# Editing a minibinder against YdeP

The target is the HTH-type transcriptional regulator YdeP from Bacteroidota.

Target sequence: MRKETSTNSLNENTLSDVCATAYALTILGGRWKPTILHILLNGKQRFSELRKLMPLVSERMLSQQLKELEKDGLIKREVYAEVPPRVEYSLTEDGLELQPMLQCISRWGAWHKRKYTGKEMAEGACVVQ

Starting binder sequence: QSIQDQVLNALDYLTTEGFDIDDLSDDEEEALEVIQQVRKFVENNGGDDEKELKIIKKRLKKLVKKKSLKKEQKKVIKLIIKLLSQ

In silico complex, binder last:
């Protein structure tokens, strides 16, 4: 379980004891984490590749989000001893269990956007099965 | 195996292994800004822009001279300069 000292974290942890959805959002919530996880469903990615797929996130923020996801056991970082070293991110077995949920959220998001804006989802970083 | 791919690998390694994102000095924040500039240059076929390449190499060389950057950070930055000079 991730621990934080902010007011939001304390409130989330209290509700998370009685609501599994609330608990899940303490782990998966935020602007970037579900998107990172969804991209990784397509396979491993380097930091540069994630940055290219998510141009609105700063490099500092992306690095921070990856560190948190790794700490929570949803992704793993592998460093290959090449010259220069190559670093790759991928989903763990626990992270892969998120696939049906991420696909469901994505389908609902596309439906909601079309219904209330009249626009289809453009092809992009979260185009996965 | 391309030079551009090797530079991207070095930049990724420096970004993910070279800094403690929770405790960055001012010089390390500047280094991250330079790294972002180099990454963008490499990704946009920046090898065709000799003026921008010269600017980027100059910024990287200034980072190597900063006393507050760590030895291992400077080692990777020097490698990037070498790769860009090929």
């Amino acid at each position: 379980m991730r621990k934080e000292t902010s007011t939001n974290s304390l409130n989330e942890n209290t509700l998370s004891d009685v609501c599994a959805t609330a608990y899940a959002l303490t782990i998966l919530g935020g602007r970037w984490k579900p998107t990172i996880l969804h991209i990784l469903l397509n396979g491993k990615q380097r930091f540069s590749e994630l940055r290219k797929l998510m141009p609105l996130v700063s490099e500092r923020m992306l690095s921070q989000q990856l560190k948190e996801l790794e700490k929570d056991g949803l992704i793993k970082r592998e460093v290959y001893a090449e010259v220069p070293p190559r670093v790759e991110y991928s989903l763990t077995e626990d992270g892969l269990e998120l696939q049906p949920m991420l696909q469901c959220i994505s389908r609902w998001g596309a439906w909601h956007k079309r219904k209330y804006t009249g626009k289809e989802m453009a092809e992009g970083a979260c185009v996965v099965q | 195996q391309s030079i551009q791919d090797q530079v991207l690998n070095a930049l990724d390694y420096l970004t993910t292994e070279g800094f403690d994102i929770d405790d960055l000095s001012d010089d390390e924040e500047e280094a991250l800004e330079v790294i972002q500039q180099v990454r963008k240059f490499v990704e946009n076929n920046g090898g065709d822009d000799e003026k921008e390449l010269k600017i980027i190499k100059k910024r990287l060389k200034k980072l190597v001279k900063k006393k507050s950057l760590k030895k291992e950070q400077k080692k990777v930055i020097k490698l990037i300069i070498k790769l860009l000079s090929q």

None of these binders has been made or tested; all structures and binding effects are predictions.

## Helix 2 beside target Glu59

The first design puts lysine in place of binder Gln36, which rests against target Glu59. The calculation disfavors it, so the starting binder remains the parent sequence. Despite its opposite charge, the lysine hardly reaches Glu59, and nearby target Arg51 may make a positive side chain unwelcome.

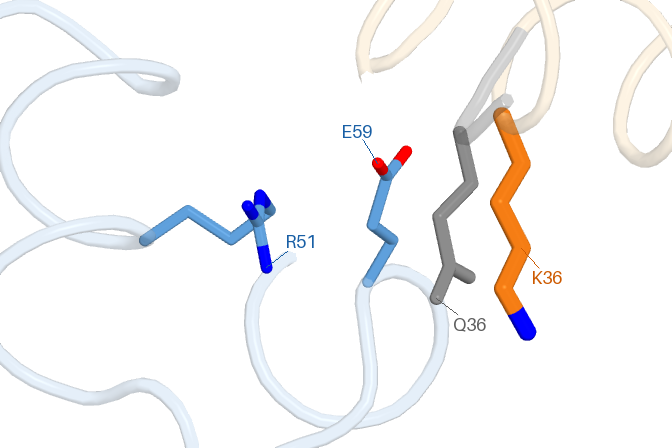
Lysine (orange) in place of binder Gln36 (gray), with target Arg51 and Glu59 in blue. Only one of the repeated predictions is pictured each time, with dashes for its possible hydrogen bonds; the text follows the consensus of the predictions, so the two can differ.

## Helix 1 and the surface around target Arg46 and Phe47

Next comes leucine in place of Asn9, which hydrogen-bonds to target Arg46 and touches target Arg86. This is predicted to be helpful and joins the parent sequence. Leucine lies against both arginines and target Pro84. Arginine has a hydrocarbon stem, so broader nonpolar contact probably repays the lost hydrogen bond.

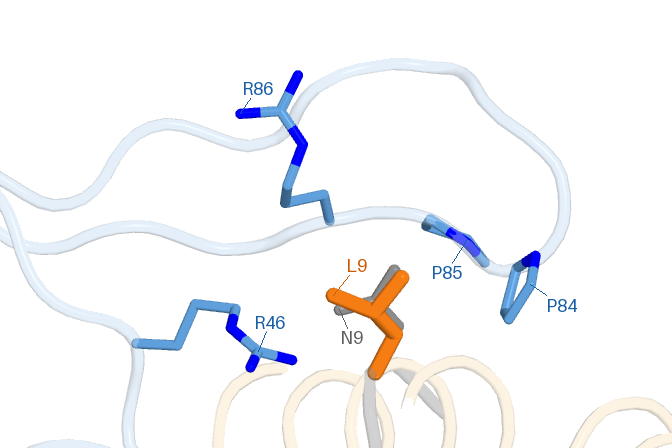
Leucine in place of Asn9, with target Arg46, Pro84, Pro85 and Arg86.

Valine in place of Thr15 changes a residue that sits against target Phe47. The calculation favors the edit, and it is carried forward. Valine keeps that contact while trading a hydroxyl for a methyl, likely a better match for an aromatic ring.

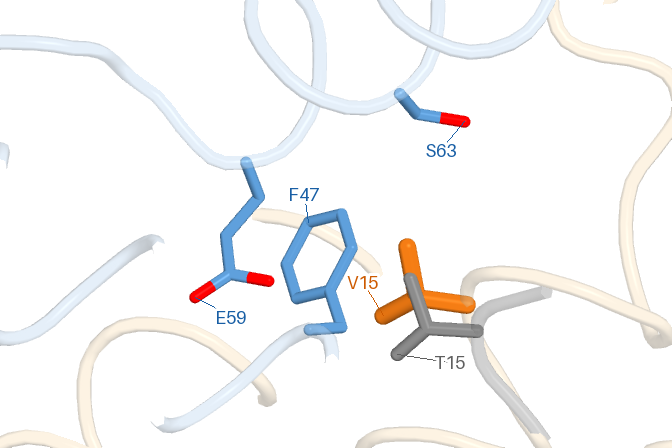
Valine in place of Thr15, with target Phe47, Glu59 and Ser63.

The next design has aspartate in place of Leu9, the neighbor of target Arg46, Pro84 and Arg86. It is predicted to be harmless but no gain, so leucine stays. Aspartate forms a salt bridge with Arg46 as binder Asp5 loses its own. Charge pairing and nonpolar contact seem to be comparable options here.

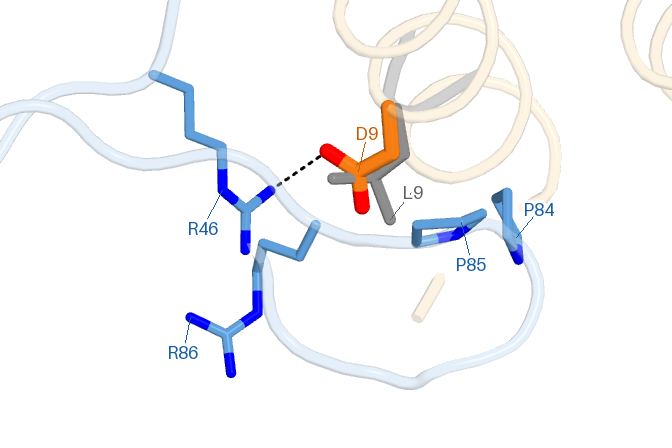
Aspartate in place of Leu9, with target Arg46, Pro84, Pro85 and Arg86.

Aspartate in place of Leu9 now comes with serine in place of Thr16, which touches target Phe47 and Tyr89. The pair is predicted to be harmful and is dropped. Asp9 again pairs with target Arg46 but also approaches the negative target Glu82. Ser16 leaves Phe47, meets target Val87 and hydrogen-bonds to Tyr89. Trimming nonpolar contact at two positions at once may be the cost.

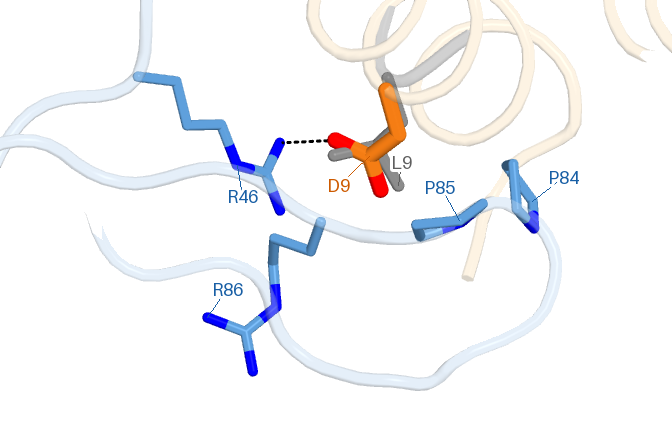
Aspartate in place of Leu9 in the paired design, with target Arg46, Pro84 and Arg86.

Another design combines alanine in place of Gln6, beside target Pro84, with aspartate in place of Arg39. From helix 2, that arginine touches target Phe47 and Arg51, hydrogen-bonds to target Ser48 and forms a salt bridge with target Glu59. The calculation strongly disfavors the pair, and the parent sequence stands. Ala6 still reaches Pro84, while Asp39 pairs with Arg51 but gives up the other interactions and faces Glu59 with a like charge. The charge reversal is the likelier cause, though neither edit is tried alone.

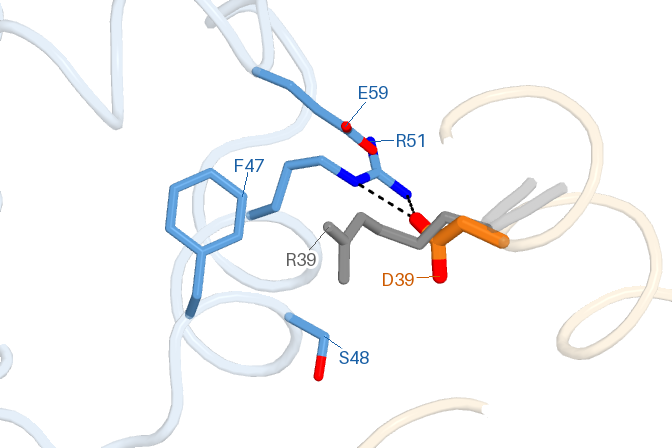
Aspartate in place of Arg39, with target Phe47, Ser48, Arg51 and Glu59.

## The loop facing target Lys67

Threonine goes in place of Asp20, a salt-bridge partner of target Lys67. This is predicted to be very harmful, so aspartate stays. Threonine finds no lasting contact, and binder Asp22 also loses its bridge to Lys67, while binder Ile21 parts from target Arg60. Asp20 may therefore help position the whole loop.

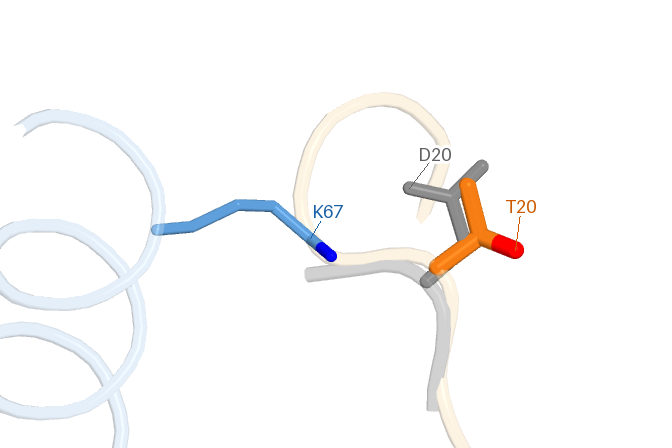
Threonine in place of Asp20, with target Lys67.

Glutamate in place of Asp22 lengthens a side chain that hydrogen-bonds to target Gln64 and pairs with target Lys67. The calculation is indifferent, and the edit is not kept. Glutamate simply leans against Lys67, suggesting that the polar contacts at position 22 are dispensable.

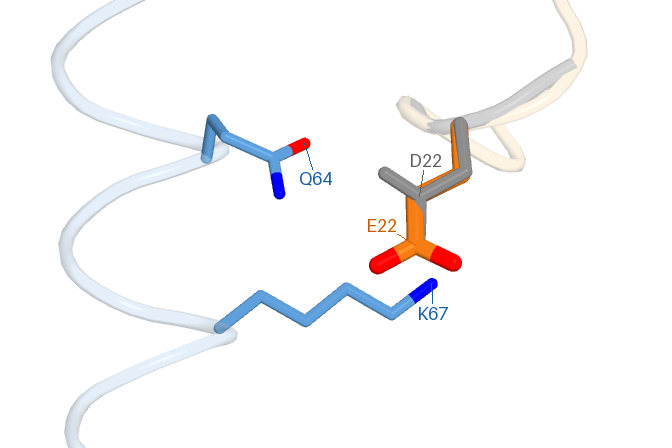
Glutamate in place of Asp22, with target Gln64 and Lys67.

## Around target Ser48, Arg51 and Lys52

The next design has glutamate in place of Gln36, which touches target Glu59, and phenylalanine in place of Glu43, which only grazes target Ser48 and Lys52. Together they are favored by the calculation, and both enter the parent sequence. Glu36 forms a salt bridge with target Arg51 and a hydrogen bond to the backbone of Glu59, despite that residue's like charge. Phe43 lies across Ser48, Arg51 and Lys52. The gain could come from the new polar bonds, the ring's coverage or both.

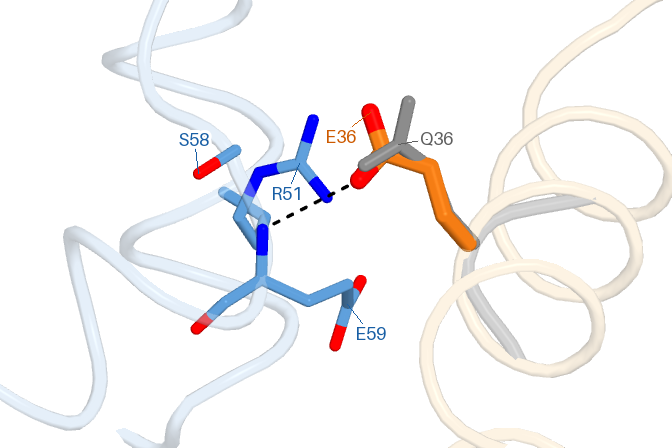
Glutamate in place of Gln36, with target Arg51, Ser58 and Glu59.

Serine in place of Leu8, which contacts target Ser48, is paired with threonine in place of Phe43, the ring covering target Ser48, Arg51 and Lys52. The predicted effect is harmful, and neither is kept. Ser8 hydrogen-bonds to target Arg46 and Ser48, but Thr43 scarcely reaches Lys52, and binder Arg39 loses its bond to Ser48. The new bonds apparently cannot make up for two bulky nonpolar side chains.

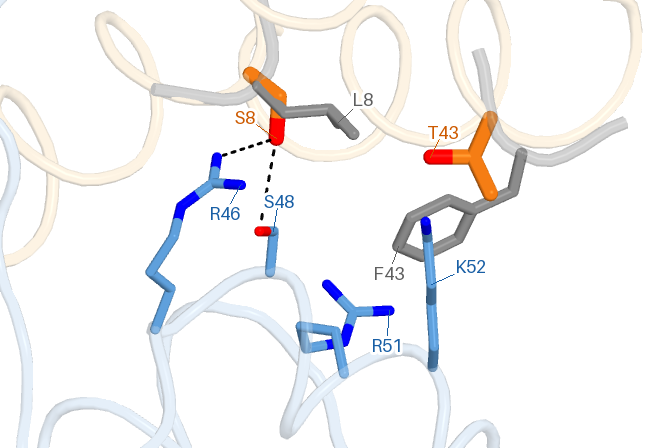
Threonine in place of Phe43 and serine in place of Leu8, with target Arg46, Ser48, Arg51 and Lys52.

## The binder's loops

Glutamate in place of Asn44 alters a loop residue with no stable target contact. It is predicted to be harmless, leaving the parent sequence unchanged. Glutamate finds no partner either, which probably explains the result.

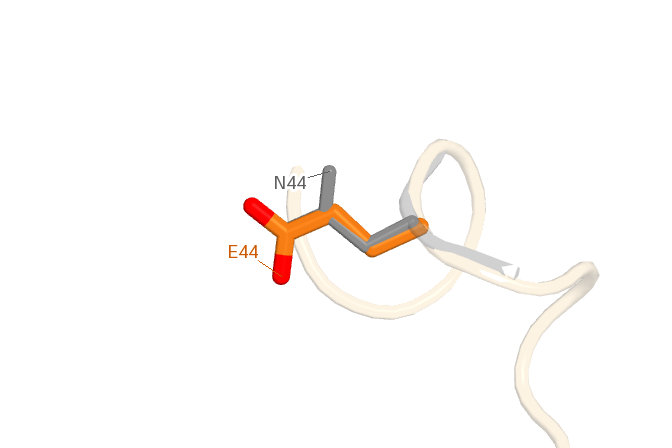
Glutamate in place of Asn44, with no target residue close enough to draw.

Methionine goes in place of Phe19, which also lacks a regular partner on the target. The calculation has no preference, so phenylalanine stays. Methionine likewise stays off the target, and shifts elsewhere may cancel: binder Leu32 gains target Glu59 and Arg60, while binder Tyr13 and Thr16 lose target Val87.

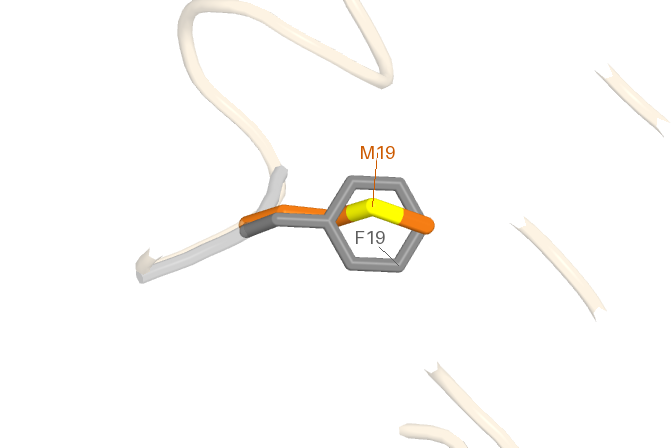
Methionine in place of Phe19, with no target residue in drawing range.

## Along helix 1

One design carries glutamate in place of Asp5, which pairs with target Arg46, and methionine in place of Ala10, which touches target Pro84. It is predicted to be harmless and is not adopted. Both replacements keep the same partners, so their extra length seems to add little.

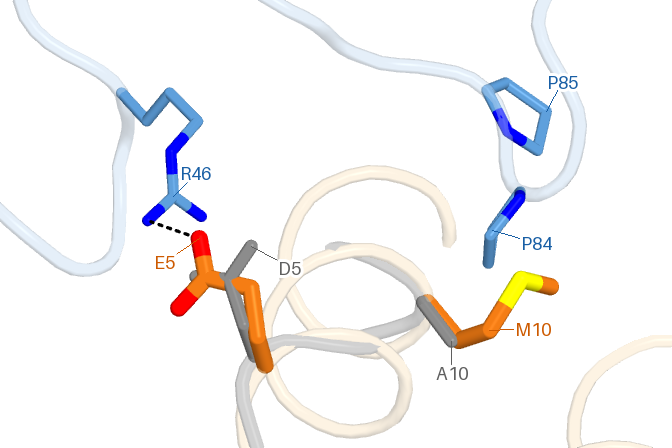
Methionine in place of Ala10 and glutamate in place of Asp5, with target Arg46, Pro84 and Pro85.

Tryptophan in place of Leu9 comes with leucine in place of Asp12. Leu9 contacts target Arg46, Pro84 and Arg86, while Asp12 sits against target Phe47 and hydrogen-bonds to the side chain and backbone of target Ser48. The calculation heavily disfavors this design, and it is discarded. No reliable binding arrangement emerges, so new contacts cannot be read. Leucine's side chain cannot make those hydrogen bonds, and tryptophan may crowd its site; either could be responsible.

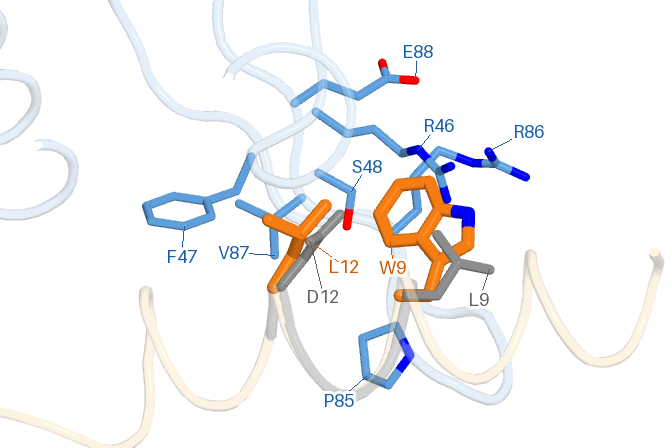
Leucine in place of Asp12 and tryptophan in place of Leu9, overlaid on the parent's pose, with target Arg46, Phe47, Ser48 and Arg86.

Serine in place of Thr16 returns alongside methionine in place of the noncontacting Phe19. Thr16 now touches target Phe47, Val87 and Tyr89, and its backbone hydrogen-bonds to target Arg77. The pair is predicted to be harmless, and the parent sequence stands. Serine keeps Arg77 and Val87, and its hydrogen bond to Tyr89 may offset losing Phe47. The earlier penalty with Ser16 thus seems to depend on the surrounding sequence.

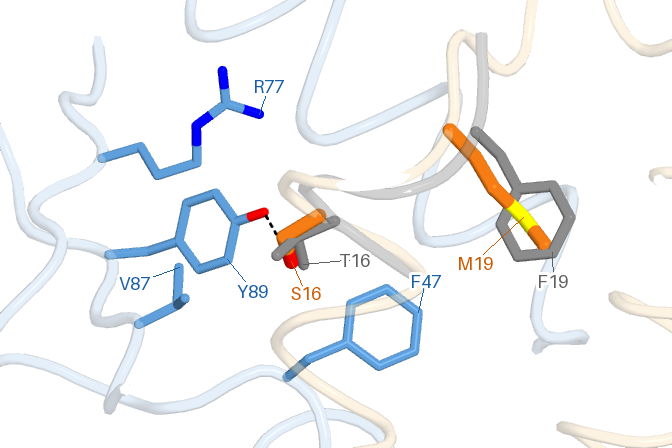
Serine in place of Thr16 and methionine in place of Phe19, with target Phe47, Arg77, Val87 and Tyr89.

## The contact with target Arg60, and binder helix 3

Isoleucine in place of Leu24 reshapes a loop residue lying against target Arg60. The calculation sees little difference, so leucine is retained. Isoleucine holds the same contact, suggesting that branching matters little here.

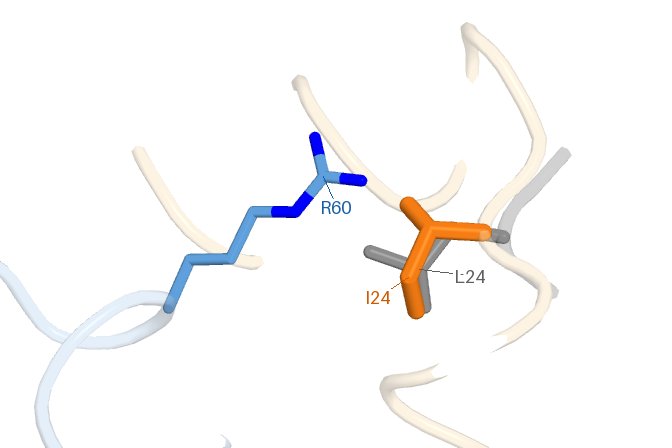
Isoleucine in place of Leu24, with target Arg60.

Arginine goes in place of Lys61, a helix 3 residue with no persistent target contact. The edit is predicted to be harmless and is not carried forward. Arginine preserves the charge and also stays clear of the target, so presumably little changes.

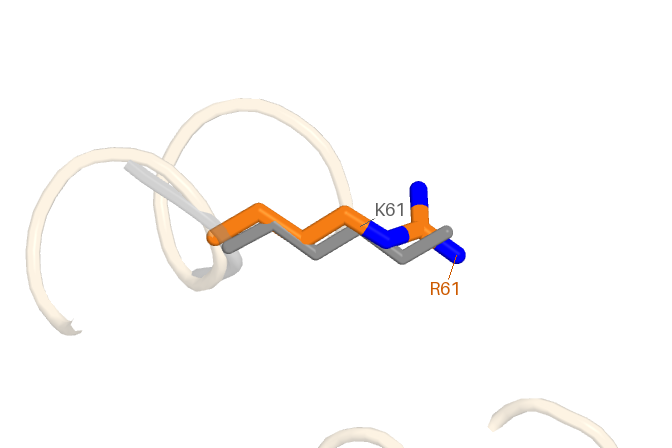
Arginine in place of Lys61, with no target residue near enough to show.

## The whole interface

The best design has leucine in place of Asn9, valine in place of Thr15, glutamate in place of Gln36 and phenylalanine in place of Glu43. The calculation strongly favors it over the start, and its interface is predicted with confidence.

Final binder sequence: QSIQDQVLLALDYLVTEGFDIDDLSDDEEEALEVIEQVRKFVFNNGGDDEKELKIIKKRLKKLVKKKSLKKEQKKVIKLIIKLLSQ

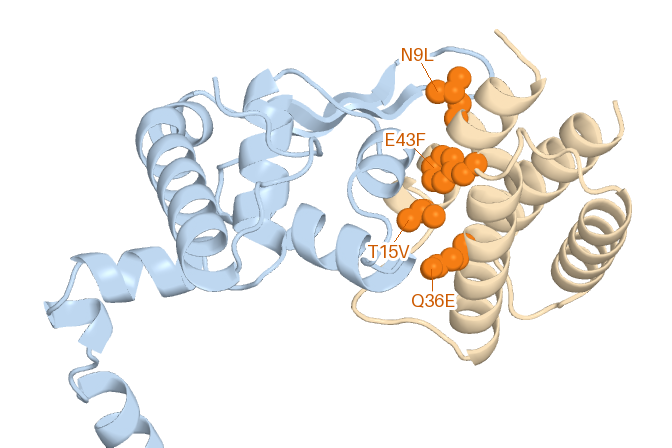
The final complex, with the target pale blue, the binder pale orange and the changed side chains as orange spheres.

On binder helix 1, the predictions favor nonpolar valine at 15 against target Phe47, and leucine or aspartate over asparagine at 9 beside target Arg46. In the loop, they strongly favor keeping acidic Asp20 opposite target Lys67.

Evidence from paired edits is less certain. It favors binder Glu36 with aromatic Phe43 around target Arg51, and keeping nonpolar Leu8, hydrogen-bonding Asp12 and positive Arg39 around target Ser48. Binder positions 5, 10, 19, 22, 24, 44 and 61 tolerate the replacements tried, without predicted gain.

The predictions argue against lysine at 36 and threonine at 20. They also disfavor the combinations that reverse the charge at 39, shrink 8 and 43 or 9 and 16 to small polar residues, or pair tryptophan at 9 with leucine at 12.